# Substitutions in a minibinder against the Melvirus terminase small subunit

Target sequence: MQHINYEEWDCKQQRVTLKVGKGLDATQALFYEFPSPHKETATYTLKNQDVEYKGTQRISAYLVYMHSVDEYDAAIKLVGSMKHWRKLCSLSWFMEGVPEYSFEGLEQWREDMRLRDESLAKRQLMEAAHGGNVNAQKLLFGTPTKKVKEEKPVKKDTSAIDSIVQSISRARN

Starting binder sequence: MNRYEALREKLKSSEALKELVKENGFTIEEAVDKIIKQYEGYASDEEIDKLIEEMDEKDLRFMFYVIKSQ

Computed backbone of the complex, before any changes:
């Protein structure tokens, strides 16, 4: 079973097909749930976890989105351009969701990303406070009564993003 | 028979699509025309045949959400 690095996903490297037939707008057909004569070439699923469809893993665009720095990063990783991304954003079904397909919509993905950012920031603040950062202790707990002798730098932790994304995903199921 | 005529007949016969158009203020003709426009001029006859053969009720419901977003 292949482990997917959603943070480093790159639609060009993965040879994601953006065209169906002779110029049919394939952006919608990238998702296997979309009624296309070429579902077997659809790279993505609208679901919040990867799924297998006709023997091939369909990659959760949600997981790529949630492992992105921001929506711009997600757009480039998923569809290669803001032009294609803006086309998706112009679609009510993509923005608002299609409940029958367990797809809550980009509006909900945006809220999830905001929650992810808040949770990550809070975790980093807590790590700094536990490492002795007085300003972090002050922001979390108020002014400390004892001085802390040593601070440790806070490192980026991509496993924290994975954990936060999984928690948000589970709560929505 | 023209492949698009066959697809049109399949769409018009769908009870799910009939319910959706009624509930949302569309006519069946409007919905079918908009759905056909997603493929017309771009899909080959073989691709339309495959679509007719494989499109199910879930696909029809999804396609309705697609045309509604236009």
């Amino acid at each position: 079973m292949q482990h997917i690095n959603y943070e480093e996903w790159d639609c060009k490297q993965q040879r994601v097909t953006l065209k169906v037939g002779k110029g049919l707008d394939a952006t919608q057909a990238l998702f296997y749930e979309f009624p296309s004569p070429h579902k077997e070439t659809a790279t993505y699923t609208l679901k919040n976890q990867d799924v297998e469809y006709k023997g091939t893993q369909r990659i959760s665009a949600y997981l790529v989105y949630m492992h992105s720095v921001d929506e711009y990063d997600a757009a480039i990783k998923l569809v290669g351009s803001m032009k294609h991304w803006r086309k998706l954003c112009s679609l009510s079904w993509f923005m608002e969701g299609v409940p029958e397909y367990s797809f809550e919509g980009l509006e909900q993905w945006r809220e999830d990303m905001r929650l992810r950012d808040e949770s990550l920031a809070k975790r980093q603040l807590m790590e700094a406070a536990h490492g002795g950062n007085v300003n972090a202790q002050k922001l979390l707990f108020g002014t400390p009564t004892k001085k802390v002798k040593e601070e440790k730098p806070v490192k980026k932790d991509t496993s924290a993003i994975d954990s936060i994304v999984q928690s948000i995903s589970r709560a929505r199921n | 028979m023209n492949r698009y005529e066959a697809l049109r007949e399949k769409l018009k016969s769908s009870e799910a699509l009939k319910e959706l158009v009624k509930e949302n203020g569309f006519t069946i003709e409007e919905a079918v025309d908009k759905i056909i426009k997603q493929y017309e001029g771009y899909a080959s006859d073989e691709e339309i045949d495959k679509l007719i053969e494989e499109m199910d009720e879930k696909d029809l419901r999804f396609m309705f959400y697609v045309i509604k977003s236009q």

The 70-residue helical binder was modelled against a site on the terminase small subunit formed largely by two loops, around Glu33 to His38 and Val98 to Tyr101, together with the helical residues Ser92 and Trp93. The binder's fifth helix supplied most of the contacts, and its third and fourth helices approached the first of these loops. All structures and effects described here were predicted computationally, and binding was never measured.

## Glycine 41 to aspartate

Binder Gly41 lay in a loop and made no persistent contact with the target. Changing it to aspartate left predicted affinity essentially unchanged, and the starting design was retained. Asp41 found no steady partner either, which probably explained why the added charge mattered little.

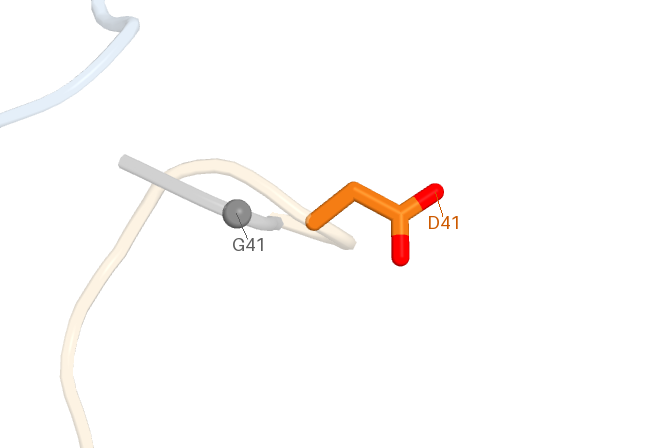
Glycine 41 to aspartate, with the old side chain in gray and the new in orange; target residues, blue in close-ups, were too distant to draw here. These views use one predicted model apiece and draw its polar contacts as dashes; some don't hold up in repeat predictions, and the text doesn't count them.

## Aspartate 59 to phenylalanine

Asp59, in the binder's fifth helix, rested against target Pro35 and formed a salt bridge with target Lys39. The phenylalanine variant underperformed the starting design in silico by a wide margin and was discarded. It could not be placed reliably on the target, possibly because a bulky ring had replaced a small, charge-paired side chain.

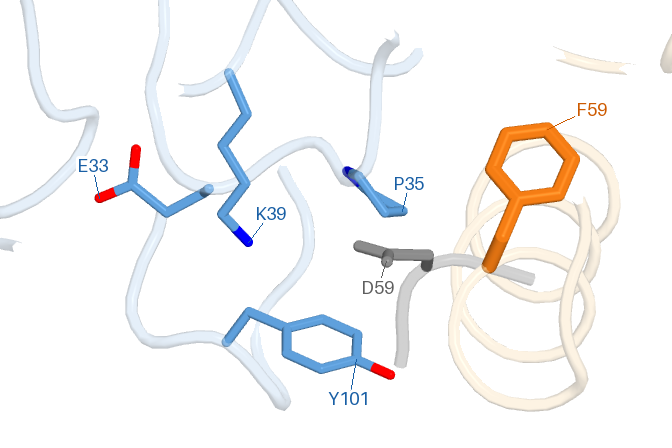
Aspartate 59 to phenylalanine, with target Glu33, Pro35, Lys39 and Tyr101.

## Methionine 63 to proline

One turn along that helix, Met63 lay against target Phe34 and Pro35. Proline was computed to be highly unfavorable and was not kept. No dependable binding mode emerged. Proline lacks the amide hydrogen needed for helical hydrogen bonding, so it may have distorted the main contact helix.

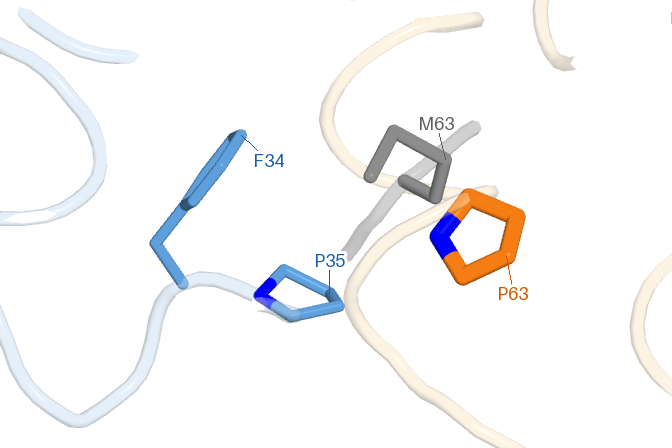
Methionine 63 to proline, superposed on the earlier design's pose beside target Phe34 and Pro35.

## Phenylalanine 62 to valine

Binder Phe62, also in the fifth helix, sat among target Glu33, Phe34, Pro35, Leu46, Trp93, Val98 and Tyr101. With valine in its place, predicted affinity decreased sharply, so phenylalanine stayed. The variant's position on the target was uncertain. Valine was probably too short to fill this largely hydrophobic, aromatic pocket.

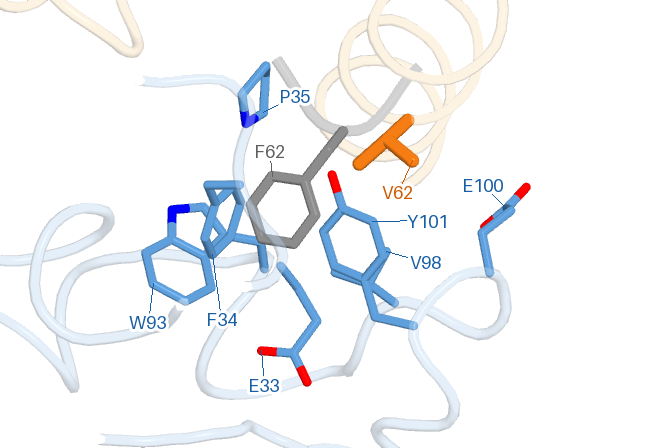
Phenylalanine 62 to valine, amid target residues including Phe34, Trp93, Val98 and Tyr101.

## Lysine 50 to valine

From the binder's fourth helix, Lys50 touched target Pro37, hydrogen-bonded to its backbone and paired with target Glu40. The valine variant performed on a par with the starting design in silico and was not adopted. Val50 kept only the nonpolar contact with Pro37, suggesting that the lysine's polar interactions contributed little, as is common where water competes for them.

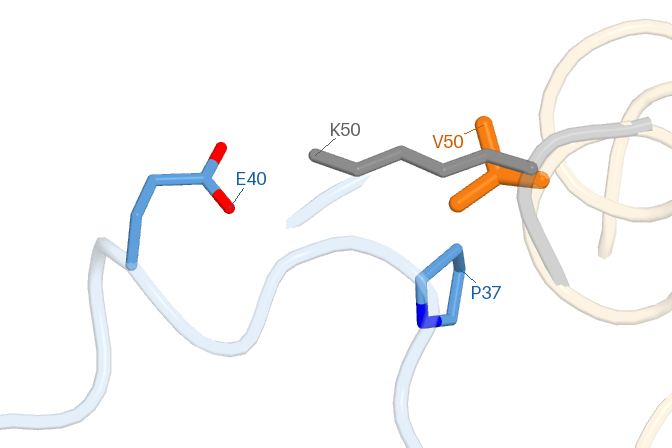
Lysine 50 to valine, with target Pro37 and Glu40.

## Lysine 58 to leucine

Lys58, early in the binder's fifth helix, lay against target Tyr101 and hydrogen-bonded to it through its own backbone. Leucine greatly decreased predicted affinity and was rejected. The modelled complex was too uncertain to assign contacts. Leucine suits helices well, so the loss of a flexible, charged side chain seemed a likelier cause than helix disruption.

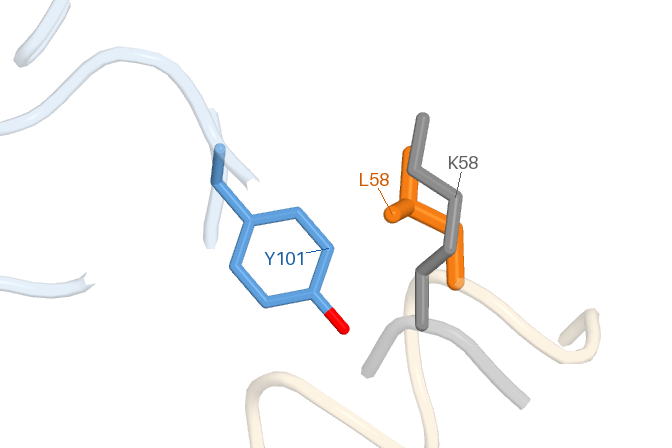
Lysine 58 to leucine, beside target Tyr101.

## Lysine 58 to isoleucine

The same binder lysine, adjoining target Tyr101, was next changed to isoleucine. This variant severely underperformed the starting design in silico and was set aside. It too lacked a well-defined placement, consistent with a position ill-suited to branched, purely nonpolar side chains.

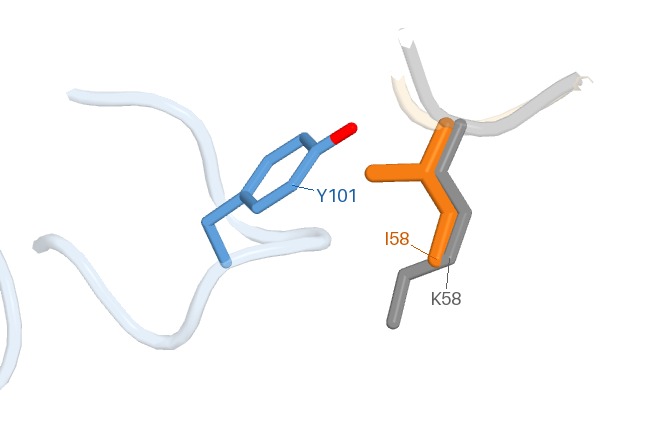
Lysine 58 to isoleucine, overlaid on the earlier design's pose with target Tyr101.

## Tyrosine 65 to arginine

Binder Tyr65, in the fifth helix, contacted target Val98. Arginine increased predicted affinity, and this variant became the best design so far. Arg65 still touched Val98, reached target Pro99 and formed a salt bridge with target Glu100. Its long aliphatic stem and charged tip plausibly matched this loop's mix of nonpolar and acidic residues.

Elsewhere, binder Tyr39 and Leu51 gained contacts with target Pro37 and Pro35, respectively. Binder Lys50 left Pro37 and approached the like-charged target Lys54, while binder Lys58 lost its backbone hydrogen bond.

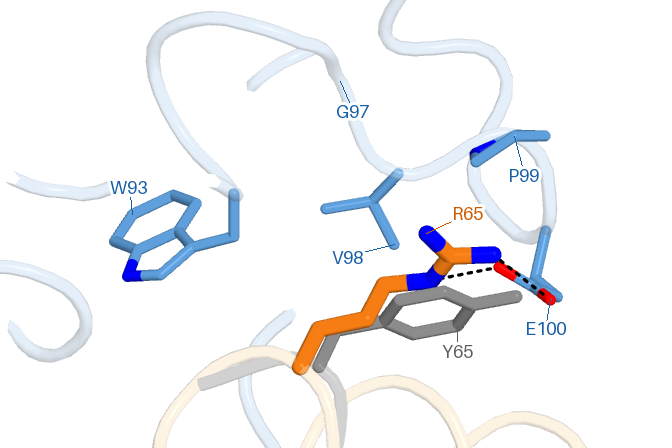
Tyrosine 65 to arginine, with target Trp93, Gly97, Val98, Pro99 and Glu100.

## Lysine 37 to glutamate

Lys37, in the binder's third helix, had no lasting contact with the target. Reversing its charge with glutamate was computed to be neutral, leaving the Arg65 design in place. Glu37 was likewise unengaged, so charge at this position appeared unimportant to the interface.

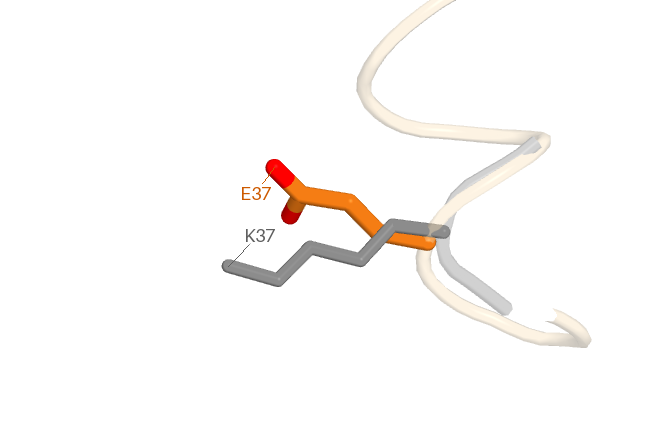
Lysine 37 to glutamate, with no target residue near enough to show.

## Glycine 41 to aspartate, revisited

The binder's loop glycine, still without a steady target partner, was changed to aspartate in the Arg65 background. Predicted affinity stayed about level, and glycine was retained. This time Asp41 touched target Lys22 and formed a salt bridge with it. The cost of desolvating the charges or restricting the loop may have offset any gain.

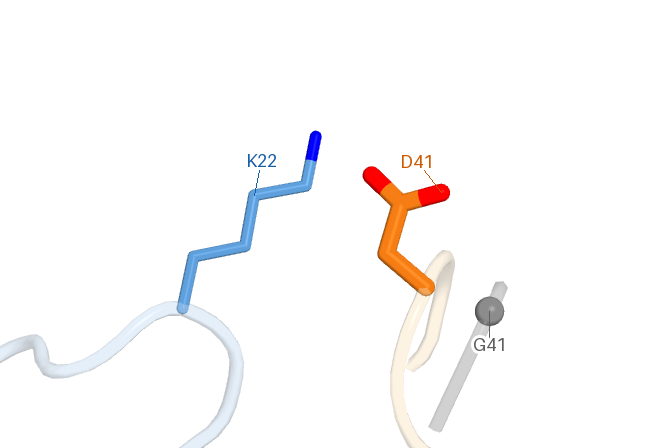
Glycine 41 to aspartate, beside target Lys22.

## Tyrosine 39 to isoleucine

Tyr39, in the binder's third helix, lay along target Pro35, Ser36 and Pro37 and hydrogen-bonded to the Pro35 backbone. Isoleucine was computed to be strongly unfavorable and was dropped. No trustworthy arrangement of the complex was obtained. Both ring and hydroxyl had been removed, so this variant could not separate their contributions.

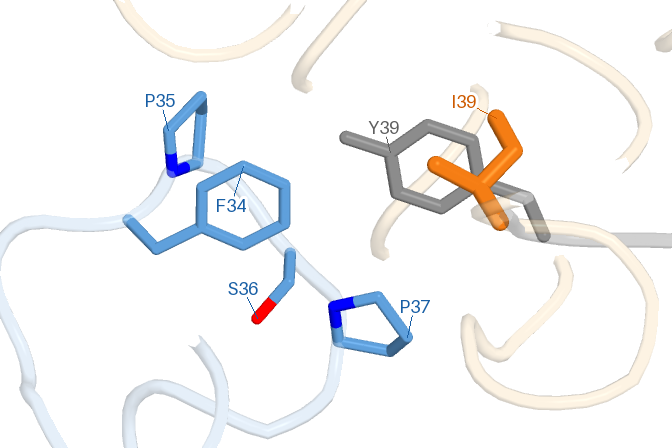
Tyrosine 39 to isoleucine, superposed on the earlier design's pose with target Phe34 through Pro37.

## Phenylalanine 62 to methionine

In the best design so far, binder Phe62 contacted target Glu33, Phe34, Leu46, Trp93, Val98 and Tyr101. Predicted affinity decreased steeply with methionine, which was not carried forward. The variant could not be positioned with confidence. Taken with the valine result, this suggested that the pocket called for the bulk and flat shape of a ring as well as hydrophobicity.

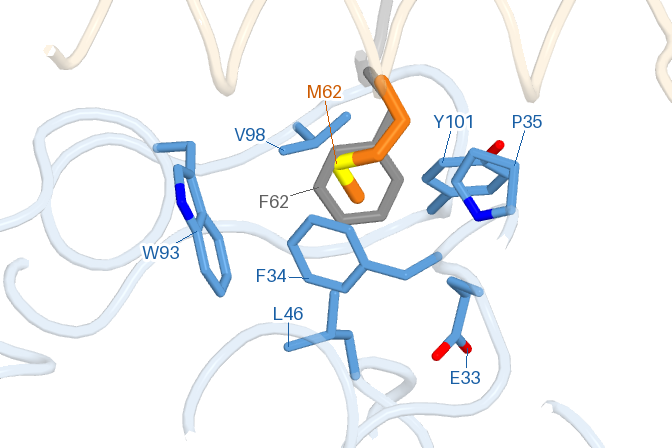
Phenylalanine 62 to methionine, amid target residues including Phe34, Leu46, Trp93 and Tyr101.

## Lysine 58 to glutamate

Binder Lys58 now touched both Glu100 and Tyr101 of the target. The glutamate variant underperformed the best design so far in silico, and lysine was kept. Glu58 stayed against Tyr101 and regained the backbone hydrogen bond, but lost contact with Glu100. Among other shifts, salt bridges appeared from binder Glu54 to target Lys54 and from binder Asp59 to target Lys39, while binder Leu51 left target Pro35.

Repulsion from Glu100 was a plausible cause. All the substitutions at position 58 had removed a positive charge near that acidic residue, although the polar glutamate at least preserved a defined complex.

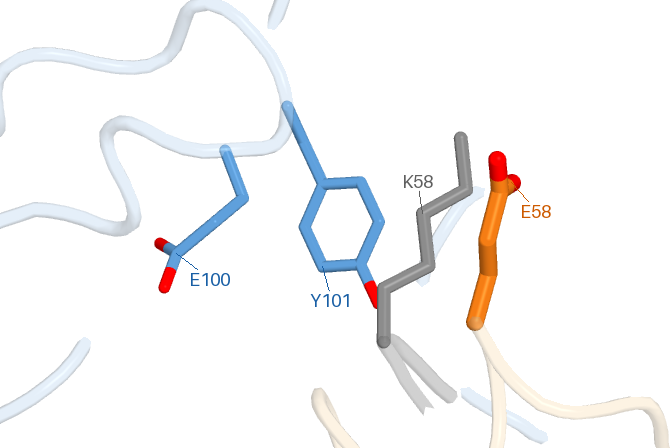
Lysine 58 to glutamate, with target Glu100 and Tyr101.

## Valine 66 to tryptophan

Late in the binder's fifth helix, Val66 met target Gln28, Phe34 and Trp93. Tryptophan produced a large decrease in predicted affinity and was rejected. Trp66 still touched both aromatic residues but no longer Gln28. Binder Lys58 also lost target Glu100, although peripheral contacts appeared, including binder Tyr42 with target Lys22. The indole was probably too large to fit without shifting the binder.

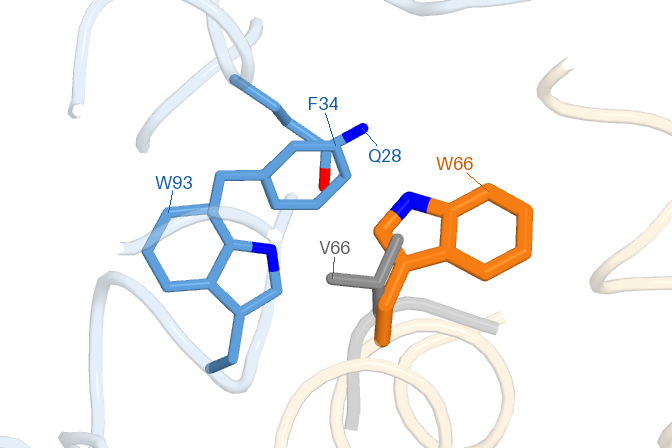
Valine 66 to tryptophan, with target Gln28, Phe34 and Trp93.

## Alanine 16 to glutamate

Ala16, in the binder's second helix, made no consistent target contact. The glutamate variant outperformed the Arg65 design in silico and replaced it as the best design so far. Glu16 did not engage the target either, so its own contacts offered no explanation. Elsewhere, binder Tyr39 and Tyr42 reached target Leu24, binder Leu51 met target Ser36, and binder Lys50 moved away from target Lys54. Contacts with target Gln28 and Leu91 were lost.

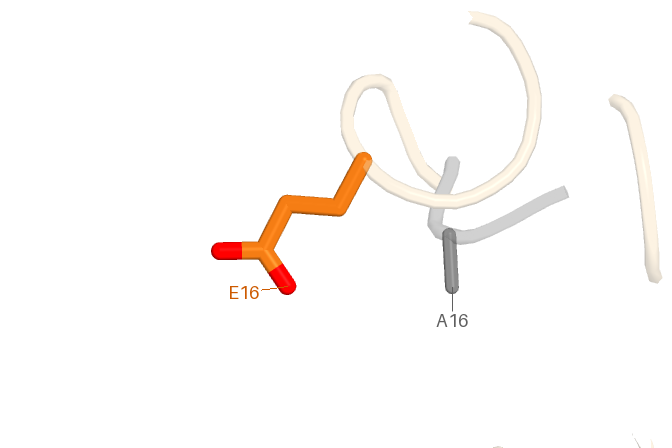
Alanine 16 to glutamate, with the old binder overlaid on the new pose and no target residue close enough to draw.

## Methionine 63 to isoleucine

Binder Met63 still rested on target Phe34 and Pro35. Isoleucine was computed to be favorable and joined Glu16 and Arg65 in the best design so far. Ile63 touched the same residues, perhaps covering them with a less flexible side chain while, unlike proline, preserving helical hydrogen bonding. Binder Tyr39 and Tyr42 left target Leu24, the former meeting Phe34 and the latter hydrogen-bonding through its backbone to target His38. Binder Val66 regained target Gln28.

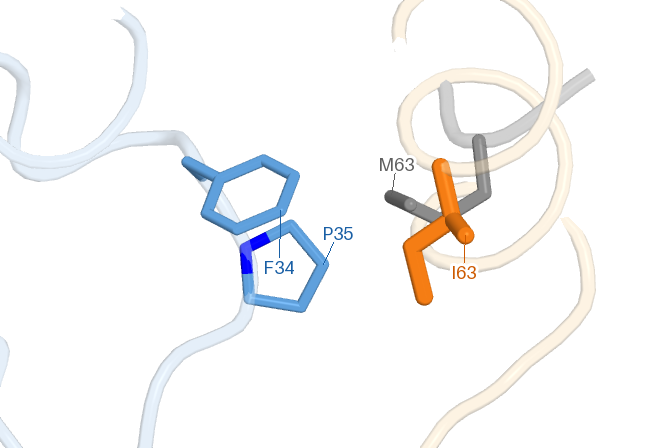
Methionine 63 to isoleucine, with target Phe34 and Pro35.

## Tyrosine 39 to phenylalanine

Binder Tyr39 now contacted target Phe34 and Pro37 and remained hydrogen-bonded to the backbone of target Pro35. Predicted affinity decreased with phenylalanine, so tyrosine was retained. Phe39 kept the ring contacts but could not form the hydrogen bond, and binder Leu51 lost target Ser36. The hydroxyl therefore appeared useful, and the larger loss with isoleucine, albeit in an earlier background, suggested that the ring contributed too.

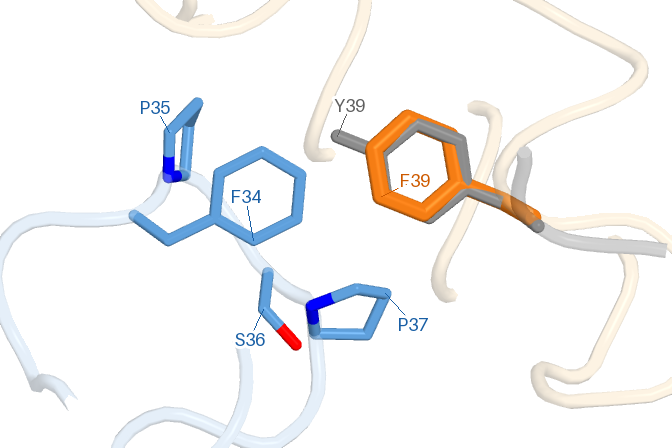
Tyrosine 39 to phenylalanine, with target Phe34, Pro35, Ser36 and Pro37.

## The resulting design

The best design overall combined tyrosine 65 to arginine, alanine 16 to glutamate and methionine 63 to isoleucine. It far outperformed the starting design in silico, and its interface was predicted with confidence.

Final binder sequence: MNRYEALREKLKSSEELKELVKENGFTIEEAVDKIIKQYEGYASDEEIDKLIEEMDEKDLRFIFRVIKSQ

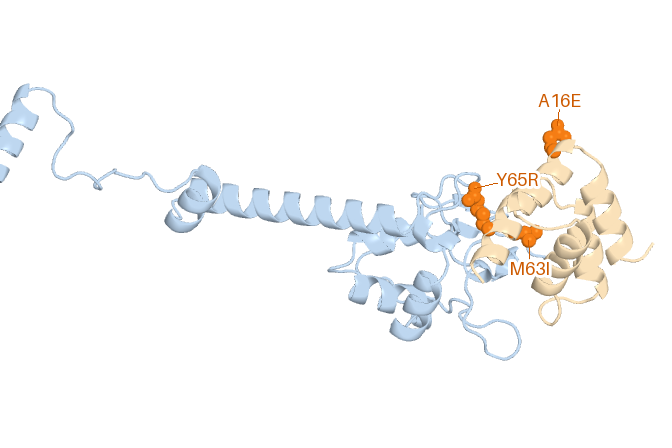
The final complex, with the target in pale blue, the binder in pale orange and the substituted side chains as orange spheres.

## What the predictions favored

The predictions favored a helix presenting a closely fitted hydrophobic face: an aromatic ring at binder position 62 in the pocket lined by target Phe34, Trp93 and Tyr101, with compact branched residues at 63 and 66. Long, positively charged side chains were preferred at binder positions 58 and 65, near target Glu100. Binder Asp59 supplied a small polar group that hydrogen-bonded to Tyr101 in the final model, and binder Tyr39 offered both a ring and a hydroxyl to the target loop around Pro35. Glutamate was favored at binder position 16 for no evident structural reason.

The predictions argued against proline in the contact helix, nonaromatic residues at 39 or 62, large rings at 59 or 66, and nonpolar or acidic residues at 58. Peripheral salt bridges, whether added at binder position 41 or removed at 50, made little difference to predicted affinity.